The starting design is a nanobody that sits across several strands and adjoining loops of its target, a site-specific integrase from Gammaproteobacteria (possibly a single domain of it).

Target sequence: MALNHTRIINAKPREKAYKLADEKGLFLYVTPKGGTYWRMKYRFGGKEKLLALGVYPDVSLAKARDKRDESRKLLADGIDPGEYQSHEESRA

Starting nanobody: QVQLQESGGGLVQAGGSLRLSCAVSGISIGFSIMYWYRQAPGKQRELVAIILDFGITEYADSAKGRFTISRDNTKNTVYLQMDNLKPEDTAVYYCNADSDGRDYWGQGTQVTVSS

The predicted pose of the binder on its target:
Amino acid sequence: MALNHTRIINAKPREKAYKLADEKGLFLYVTPKGGTYWRMKYRFGGKEKLLALGVYPDVSLAKARDKRDESRKLLADGIDPGEYQSHEESRA
Amino acid sequence: QVQLQESGGGLVQAGGSLRLSCAVSGISIGFSIMYWYRQAPGKQRELVAIILDFGITEYADSAKGRFTISRDNTKNTVYLQMDNLKPEDTAVYYCNADSDGRDYWGQGTQVTVSS
């Protein structure tokens, strides 16, 4: 269920992009060309949304979890972390 | 119901250009990973290009520098601009969407590049 470092380093590219799920909506995309991108799936205003949290390994699992937790604090306060992130800057 | 409709294929001379379109209905491409694949007769289907959510793109080595994937979320449409076409680009080109782990395919559009 929860992701760990070993699962990430052993993940091989496939013909299609796929997800390595952590918890609370955090996952890592693994792309056919070997790209690894952090995302957080969440709901706001009754809509399902997606947040970009950076690129592995520049953003480690631990840091991605910190960013997720920060975003979930905004959600708890009724703030869309996607609107906050877009206002501040764009992310890959 | 989800539909992917490719268009823009045809016959073109080597060195020419084509722009493929994939009009999508039933899902939003903004939250989908969109792909172009191709399959030539007697060959395995191969990846050509990917566009992720947030606009990150990747290309097969055979396509780099010649092909460009893009999308227009307001038209819910994905494109493949193909420049400097070669006879070996002759294939059926397929649009593919991955939305929430569900896999959707278009019917394909034929591209034929004459020498």
């Amino acid at each position: 269920m929860a992701l760990n470092h070993t699962r990430i380093i052993n993940a091989k590219p496939r013909e299609k992009a796929y997800k390595l799920a952590d918890e609370k909506g955090l996952f890592l995309y693994v792309t056919p060309k070997g790209g690894t991108y952090w995302r957080m799936k969440y709901r706001f205003g009754g809509k399902e949304k997606l947040l970009a949290l950076g690129v592995y390994p520049d953003v480690s699992l631990a840091k991605a979890r910190d960013k997720r937790d920060e975003s979930r604090k905004l959600l708890a306060d009724g703030i869309d972390p996607g609107e906050y992130q877009s206002h501040e800057e764009s992310r890959a | 119901q989800v539909q992917l409709q490719e268009s823009g294929g045809g016959l073109v001379q080597a060195g020419g250009s084509l722009r493929l379109s994939c009009a999508v209905s039933g899902i939003s491409i903004g939250f989908s990973i969109m792909y172009w694949y191709r399959q030539a007769p007697g060959k395995q289907r191969e990846l050509v290009a990917i566009i992720l959510d947030f606009g990150i793109t990747e290309y097969a080595d055979s396509a780099k520098g010649r092909f460009t994937i893009s999308r227009d979320n307001t038209k819910n449409t994905v494109y493949l601009q193909m420049d400097n076409l070669k006879p070996e680009d002759t294939a059926v080109y397929y649009c593919n969407a991955d939305s929430d782990g569900r896999d959707y395919w278009g019917q394909g559009t034929q591209v034929t590049v004459s020498s």

All structures and outcomes here are computed, so experiments could tell a different story. Residues are numbered sequentially along each chain, without an antibody numbering scheme.

The binder's CDR2 lies over target Tyr29, Thr31, Tyr37, Arg39 and Leu50, while CDR1 meets target Lys16, Ala17 and Tyr29. CDR3 forms salt bridges with target Lys16 and Lys41, and framework residues reach the target loops around Glu15 and Lys33.

## Leu52Phe

Binder Leu52, in CDR2, rests against target Thr31 and Tyr37. What happens when Leu52Phe puts an aromatic ring there?

The variant scores far below the starting design and has no reliable predicted pose. The ring may fit poorly in a space that suits leucine.

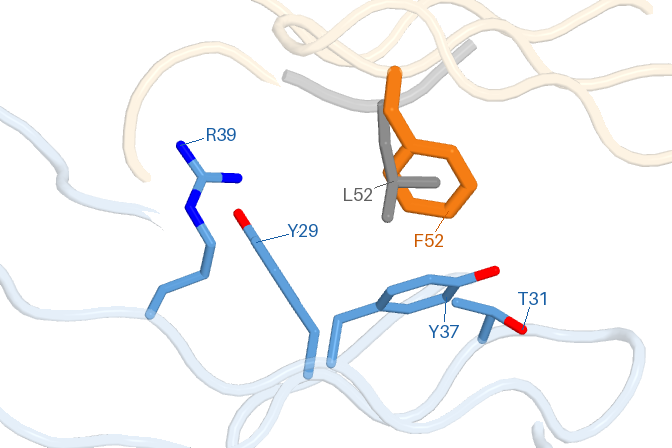
Leu52Phe, with the old side chain in gray, the new one in orange, and target Tyr29, Thr31, Tyr37 and Arg39 in blue. These views use one predicted model apiece and draw its polar contacts as dashes; the discussion ignores those that don't recur across predictions.

## Phe54Gly

Binder Phe54, also in CDR2, covers target Arg39, Leu50, Leu51 and Ala52. How does the design fare with Phe54Gly?

The change is predicted to destabilize the complex greatly. Glycine keeps no consistent contact, and binder Asp100 loses its salt bridge to target Lys41, although binder Glu58 gains a hydrogen bond to target Tyr37. Losing the ring's broad packing is the likely cost.

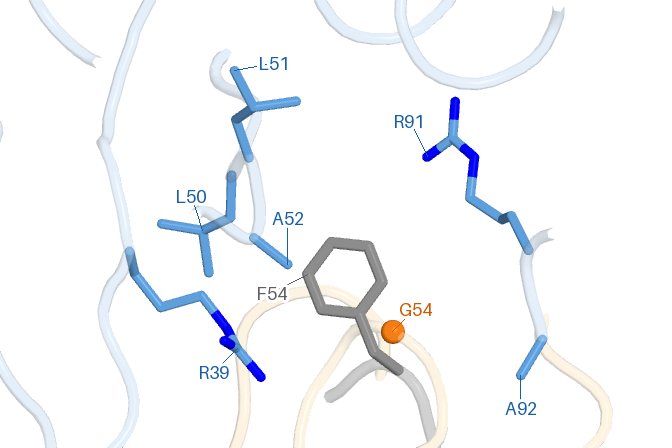
Phe54Gly beside target Arg39, Leu50, Leu51 and Ala52.

## Ile50Leu

Binder Ile50, in CDR2, touches target Pro32. Does Ile50Leu, which moves a branch of the side chain, matter?

It scores above the starting design and becomes the running best. Leucine still touches Pro32, while binder Phe31 gains contact with target Glu48, Lys49 and Leu50, and binder Leu52 leaves target Thr31. A small resettling of the interface may explain the gain.

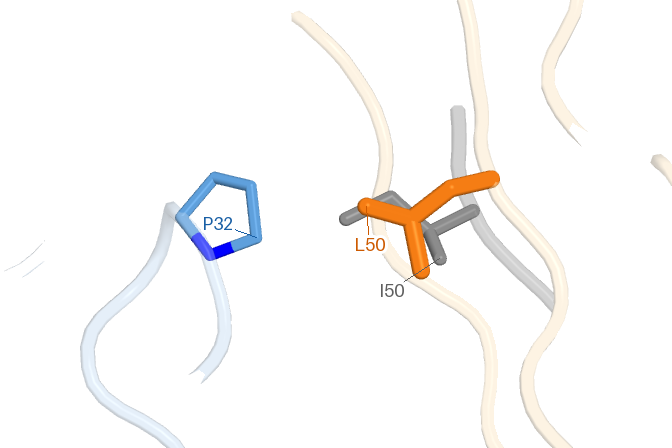
Ile50Leu next to target Pro32.

## Phe31Glu/Asn96Arg

Binder Phe31, in CDR1, now lies along target Glu48, Lys49 and Leu50, and binder Asn96, in CDR3, hydrogen-bonds to target Lys16. What comes of charging both with Phe31Glu/Asn96Arg?

This variant scores far below the running best. Glu31 only grazes target Glu48, and Arg96 presses against the similarly charged target Lys16. Lost packing and repulsion are both plausible causes, and their shares cannot be separated.

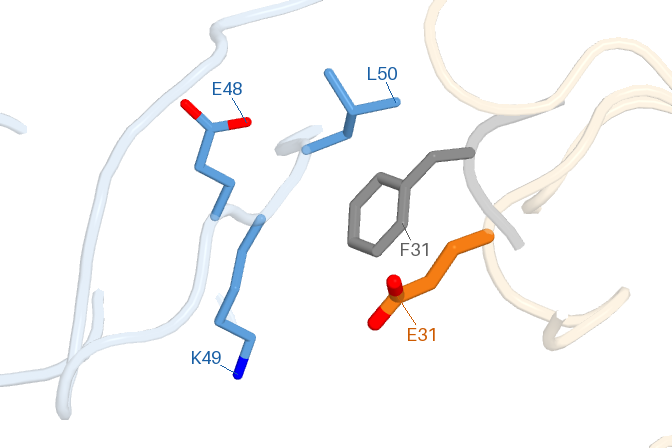
Phe31Glu with target Glu48, Lys49 and Leu50.

## Phe54Met

The ring of binder Phe54 spans target Arg39 and Leu50 through Ala52. What if Phe54Met substitutes a flexible hydrophobic chain?

Relative to the running best, the change is predicted to destabilize the complex. Methionine retains only the Ala52 contact. Taken with the glycine variant, this suggests that the patch favors a broad, flat side chain.

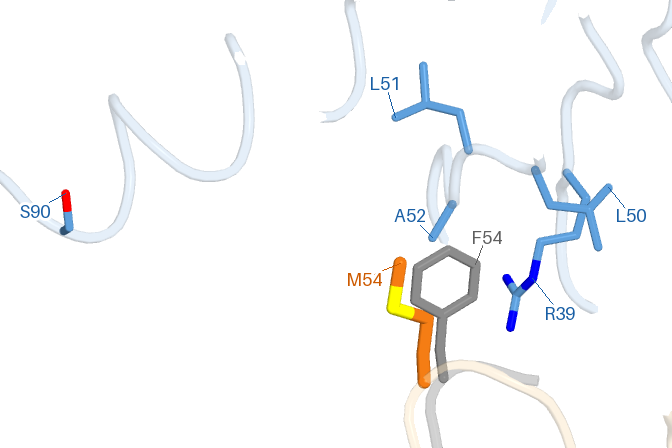
Phe54Met among target Arg39, Leu50, Leu51 and Ala52.

## Leu52Gly

In the running best, binder Leu52 contacts target Tyr29 and Tyr37. What follows when Leu52Gly removes its side chain?

The design scores far below the running best and cannot be placed on the target with confidence. Glycine probably leaves a gap and may loosen CDR2.

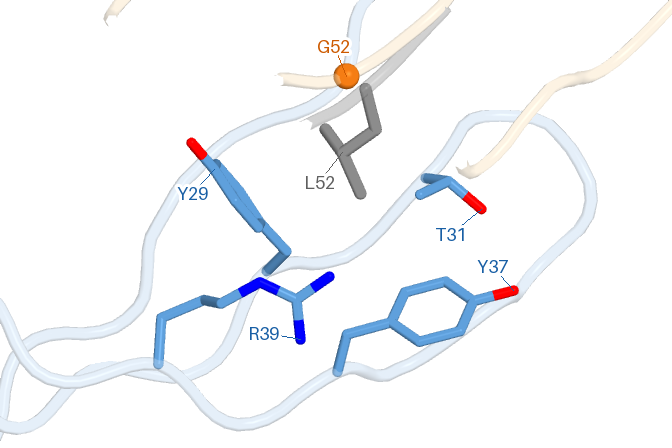
Leu52Gly laid onto the earlier design's pose, with target Tyr29, Thr31, Tyr37 and Arg39.

## Phe31Leu/Arg102Glu

Binder Phe31 touches target Glu48, Lys49 and Leu50, whereas binder Arg102, in CDR3, has no regular partner on the target. How does Phe31Leu/Arg102Glu compare?

The pair is predicted to stabilize the complex, and both changes join the running best. Leu31 keeps the packing against target Lys49 and Leu50, and Glu102 makes no lasting contact. Leucine may fit more neatly, or the added negative charge may suit this lysine-rich face from a distance; neither change can be credited alone.

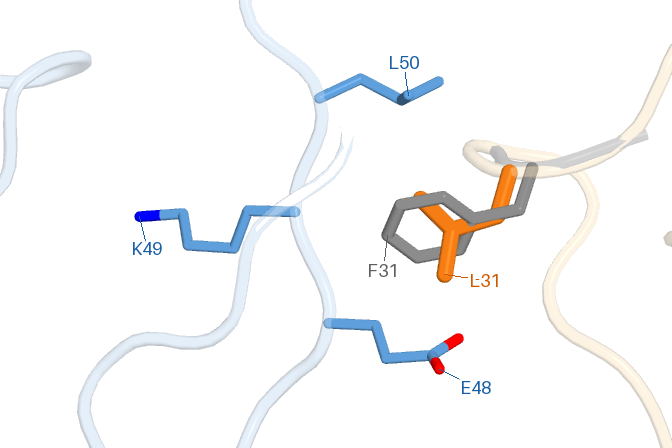
Phe31Leu alongside target Glu48, Lys49 and Leu50.

## Ile29Phe/Ile56Asn

Binder Ile29, in CDR1, makes no persistent target contact, while binder Ile56, in CDR2, leans on target Tyr37. What does Ile29Phe/Ile56Asn do?

It scores above the running best and replaces it. Asn56 stays against Tyr37 and adds a hydrogen bond to target Arg39, while Phe29 finds no steady partner. The new bond is a plausible reason, though an indirect effect of Phe29 remains possible.

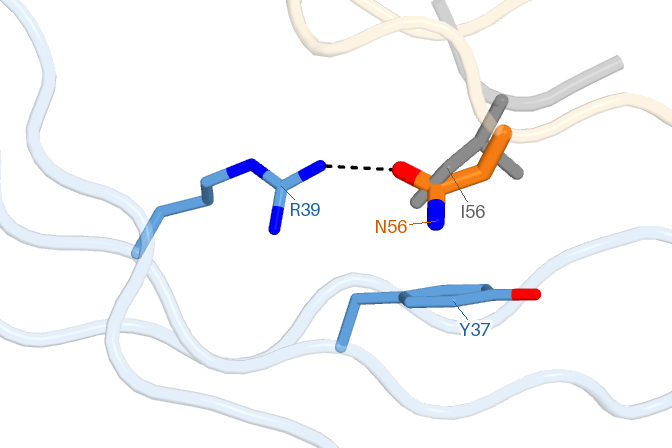
Ile56Asn with target Tyr37 and Arg39.

## Ile33Tyr

Binder Ile33, in CDR1, sits against target Tyr29. How does the interface respond when Ile33Tyr offers that ring an aromatic neighbor?

A large destabilization of the complex is predicted, and no dependable pose emerges. The longer tyrosine may crowd a site that accommodates compact isoleucine.

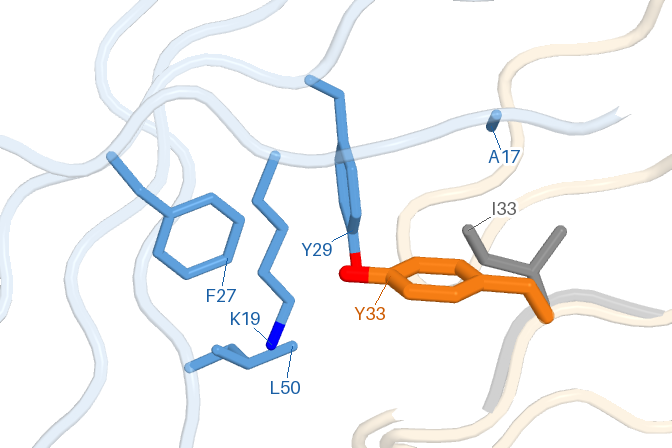
Ile33Tyr laid onto the earlier design's pose, near target Ala17, Lys19, Phe27, Tyr29 and Leu50.

## Tyr35Phe

Binder Tyr35, in CDR1, lies against target Lys16 and hydrogen-bonds to the backbone of target Ala17. What is the effect of removing its hydroxyl with Tyr35Phe?

The variant scores far below the running best. Phe35 touches Ala17 without the hydrogen bond or the Lys16 packing, and binder Asp53 loses its hydrogen bond to target Tyr29. The hydroxyl appears to help position the binder beyond its own site.

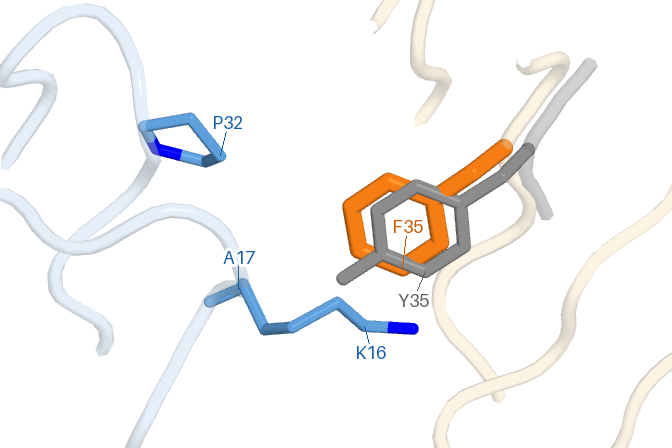
Tyr35Phe near target Lys16, Ala17 and Pro32.

## Asn56Ile/Asp103Ser

Binder Asn56 contacts target Tyr37 and Arg39, and binder Asp103, in CDR3, forms a salt bridge with target Lys16. Where does Asn56Ile/Asp103Ser land?

It scores about level with the running best, which is kept. Ile56 touches Tyr37 but lacks the bond to Arg39. Ser103 hydrogen-bonds to Lys16, binder Asp98 takes over the salt bridge, and binder Tyr37 gains a hydrogen bond to target Glu15. These gains may offset the losses.

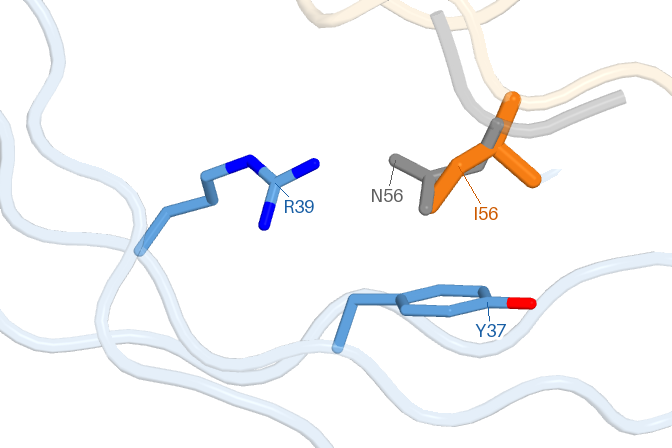
Asn56Ile beside target Tyr37 and Arg39.

## Tyr59Leu

Binder Tyr59, in CDR2, just brushes target Lys33. Does Tyr59Leu make a difference?

Predicted stability is essentially unchanged, and the running best keeps tyrosine. Leu59 hydrogen-bonds to Lys33 through its own backbone, which suggests that the side chain matters little here.

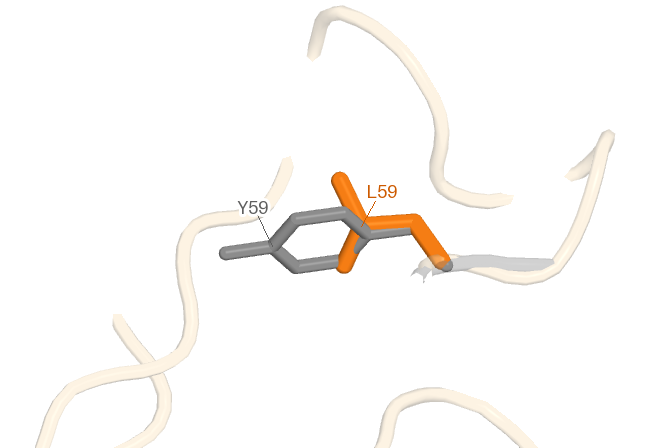
Tyr59Leu, with no target residue close enough to be drawn.

## Tyr35Trp/Asp53Arg

Binder Tyr35 meets target Lys16 and Ala17. Binder Asp53, in CDR2, hydrogen-bonds to target Tyr29, touches target Leu50 and forms a salt bridge with target Arg39. What results from Tyr35Trp/Asp53Arg?

Together they are predicted to destabilize the complex severely, leaving its pose uncertain. Arginine would face a like charge, and tryptophan adds bulk while removing the hydroxyl. Either could be responsible.

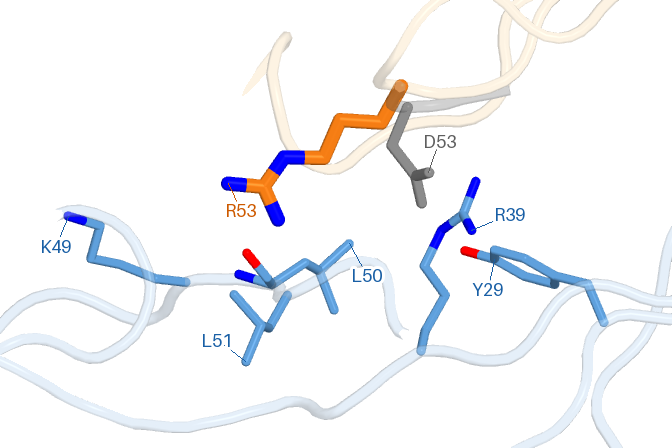
Asp53Arg laid onto the earlier design's pose, with target Tyr29, Arg39 and Leu50.

## Leu52Pro/Asp103Ser

Binder Leu52 now rests on target Thr31 and Tyr37, and binder Asp103 pairs with target Lys16. How does Leu52Pro/Asp103Ser turn out?

It scores far below the running best, with no trustworthy pose. Proline, which constrains the backbone, is the likelier cause, since Asp103Ser was tolerated in another pairing.

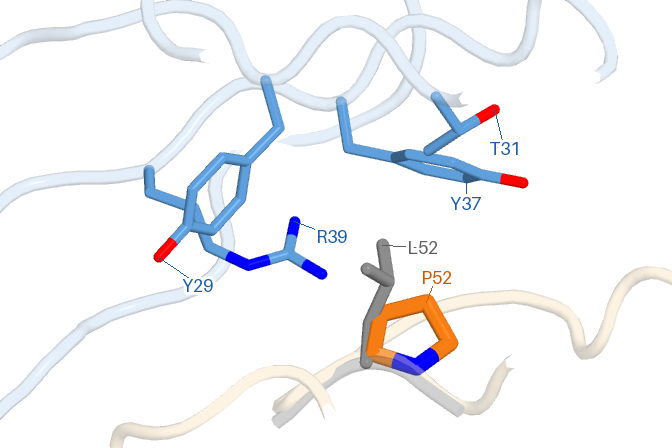
Leu52Pro among target Tyr29, Thr31, Tyr37 and Arg39.

## Leu50Ile/Asn56Ile

Binder Leu50 touches target Pro32, and binder Asn56 meets target Tyr37 and Arg39. What if Leu50Ile/Asn56Ile restores both original isoleucines?

The result scores below the running best. Ile50 still touches Pro32, while Ile56 contacts target Tyr37 and Ala92 without bonding to Arg39. This agrees with the earlier gain from Ile50Leu alone, although position 56 may also contribute.

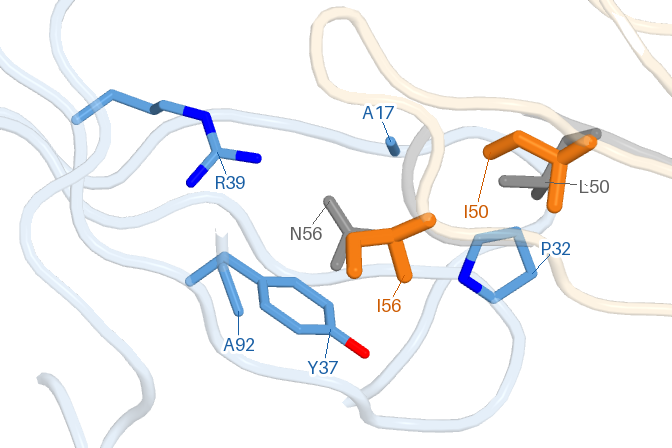
Leu50Ile/Asn56Ile with target Pro32, Tyr37, Arg39 and Ala92.

## Leu52Ser

Binder Leu52 presents a hydrophobic surface to target Thr31 and Tyr37. What happens when Leu52Ser makes it small and polar?

The change is predicted to destabilize the complex greatly. Ser52 touches only Tyr37, and the binder adopts a different pose. Given the phenylalanine, glycine and proline variants, leucine's particular size and shape seem to help seat CDR2.

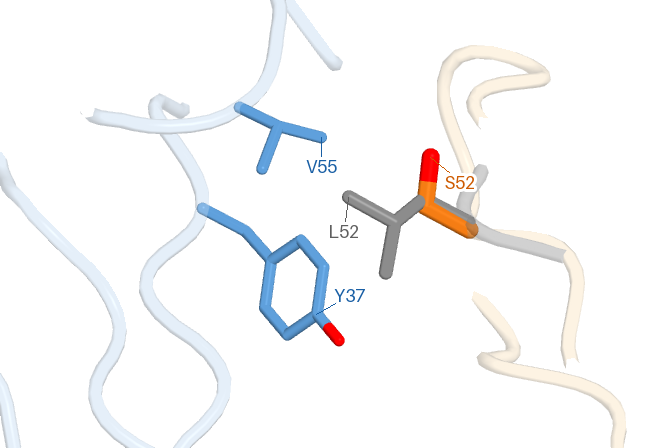
Leu52Ser, with the old binder laid onto the new pose near target Tyr37 and Val55.

## What the predictions favor

The best design overall carries Ile29Phe/Phe31Leu/Ile50Leu/Ile56Asn/Arg102Glu. It scores far above the starting design, and its interface is predicted with confidence.

Final sequence: QVQLQESGGGLVQAGGSLRLSCAVSGISFGLSIMYWYRQAPGKQRELVALILDFGNTEYADSAKGRFTISRDNTKNTVYLQMDNLKPEDTAVYYCNADSDGEDYWGQGTQVTVSS

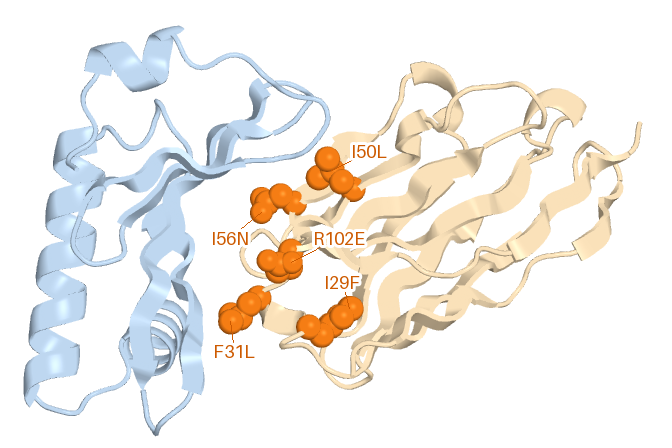
The whole final complex, with the target in pale blue, the binder in pale orange and the side chains that differ from the start as orange spheres.

The predictions favor closely fitted hydrophobic side chains over the target's strands: binder Leu52 against target Thr31 and Tyr37, the ring of binder Phe54 across target Arg39 and Leu50 through Ala52, and compact binder Ile33 on target Tyr29. Leucine is preferred to isoleucine at binder position 50, beside target Pro32. Leucine also appears to suit binder position 31, though that evidence comes from paired changes.

Polar contacts surround this packing. The clearest preference is for the hydroxyl of binder Tyr35, which reaches the backbone of target Ala17. The best design also meets target Arg39 with Asp53 and Asn56, and target Lys33, Lys41 and Lys16 with Asp61, Asp100 and Asp103, though none of these was changed alone. Binder position 59, and perhaps 103, allows some freedom.

On the binder, the predictions argue against replacing Leu52, enlarging Ile33, giving up the ring of Phe54 or removing the hydroxyl of Tyr35. Less directly, they also disfavor like charges facing target Lys16, Arg39 or Glu48.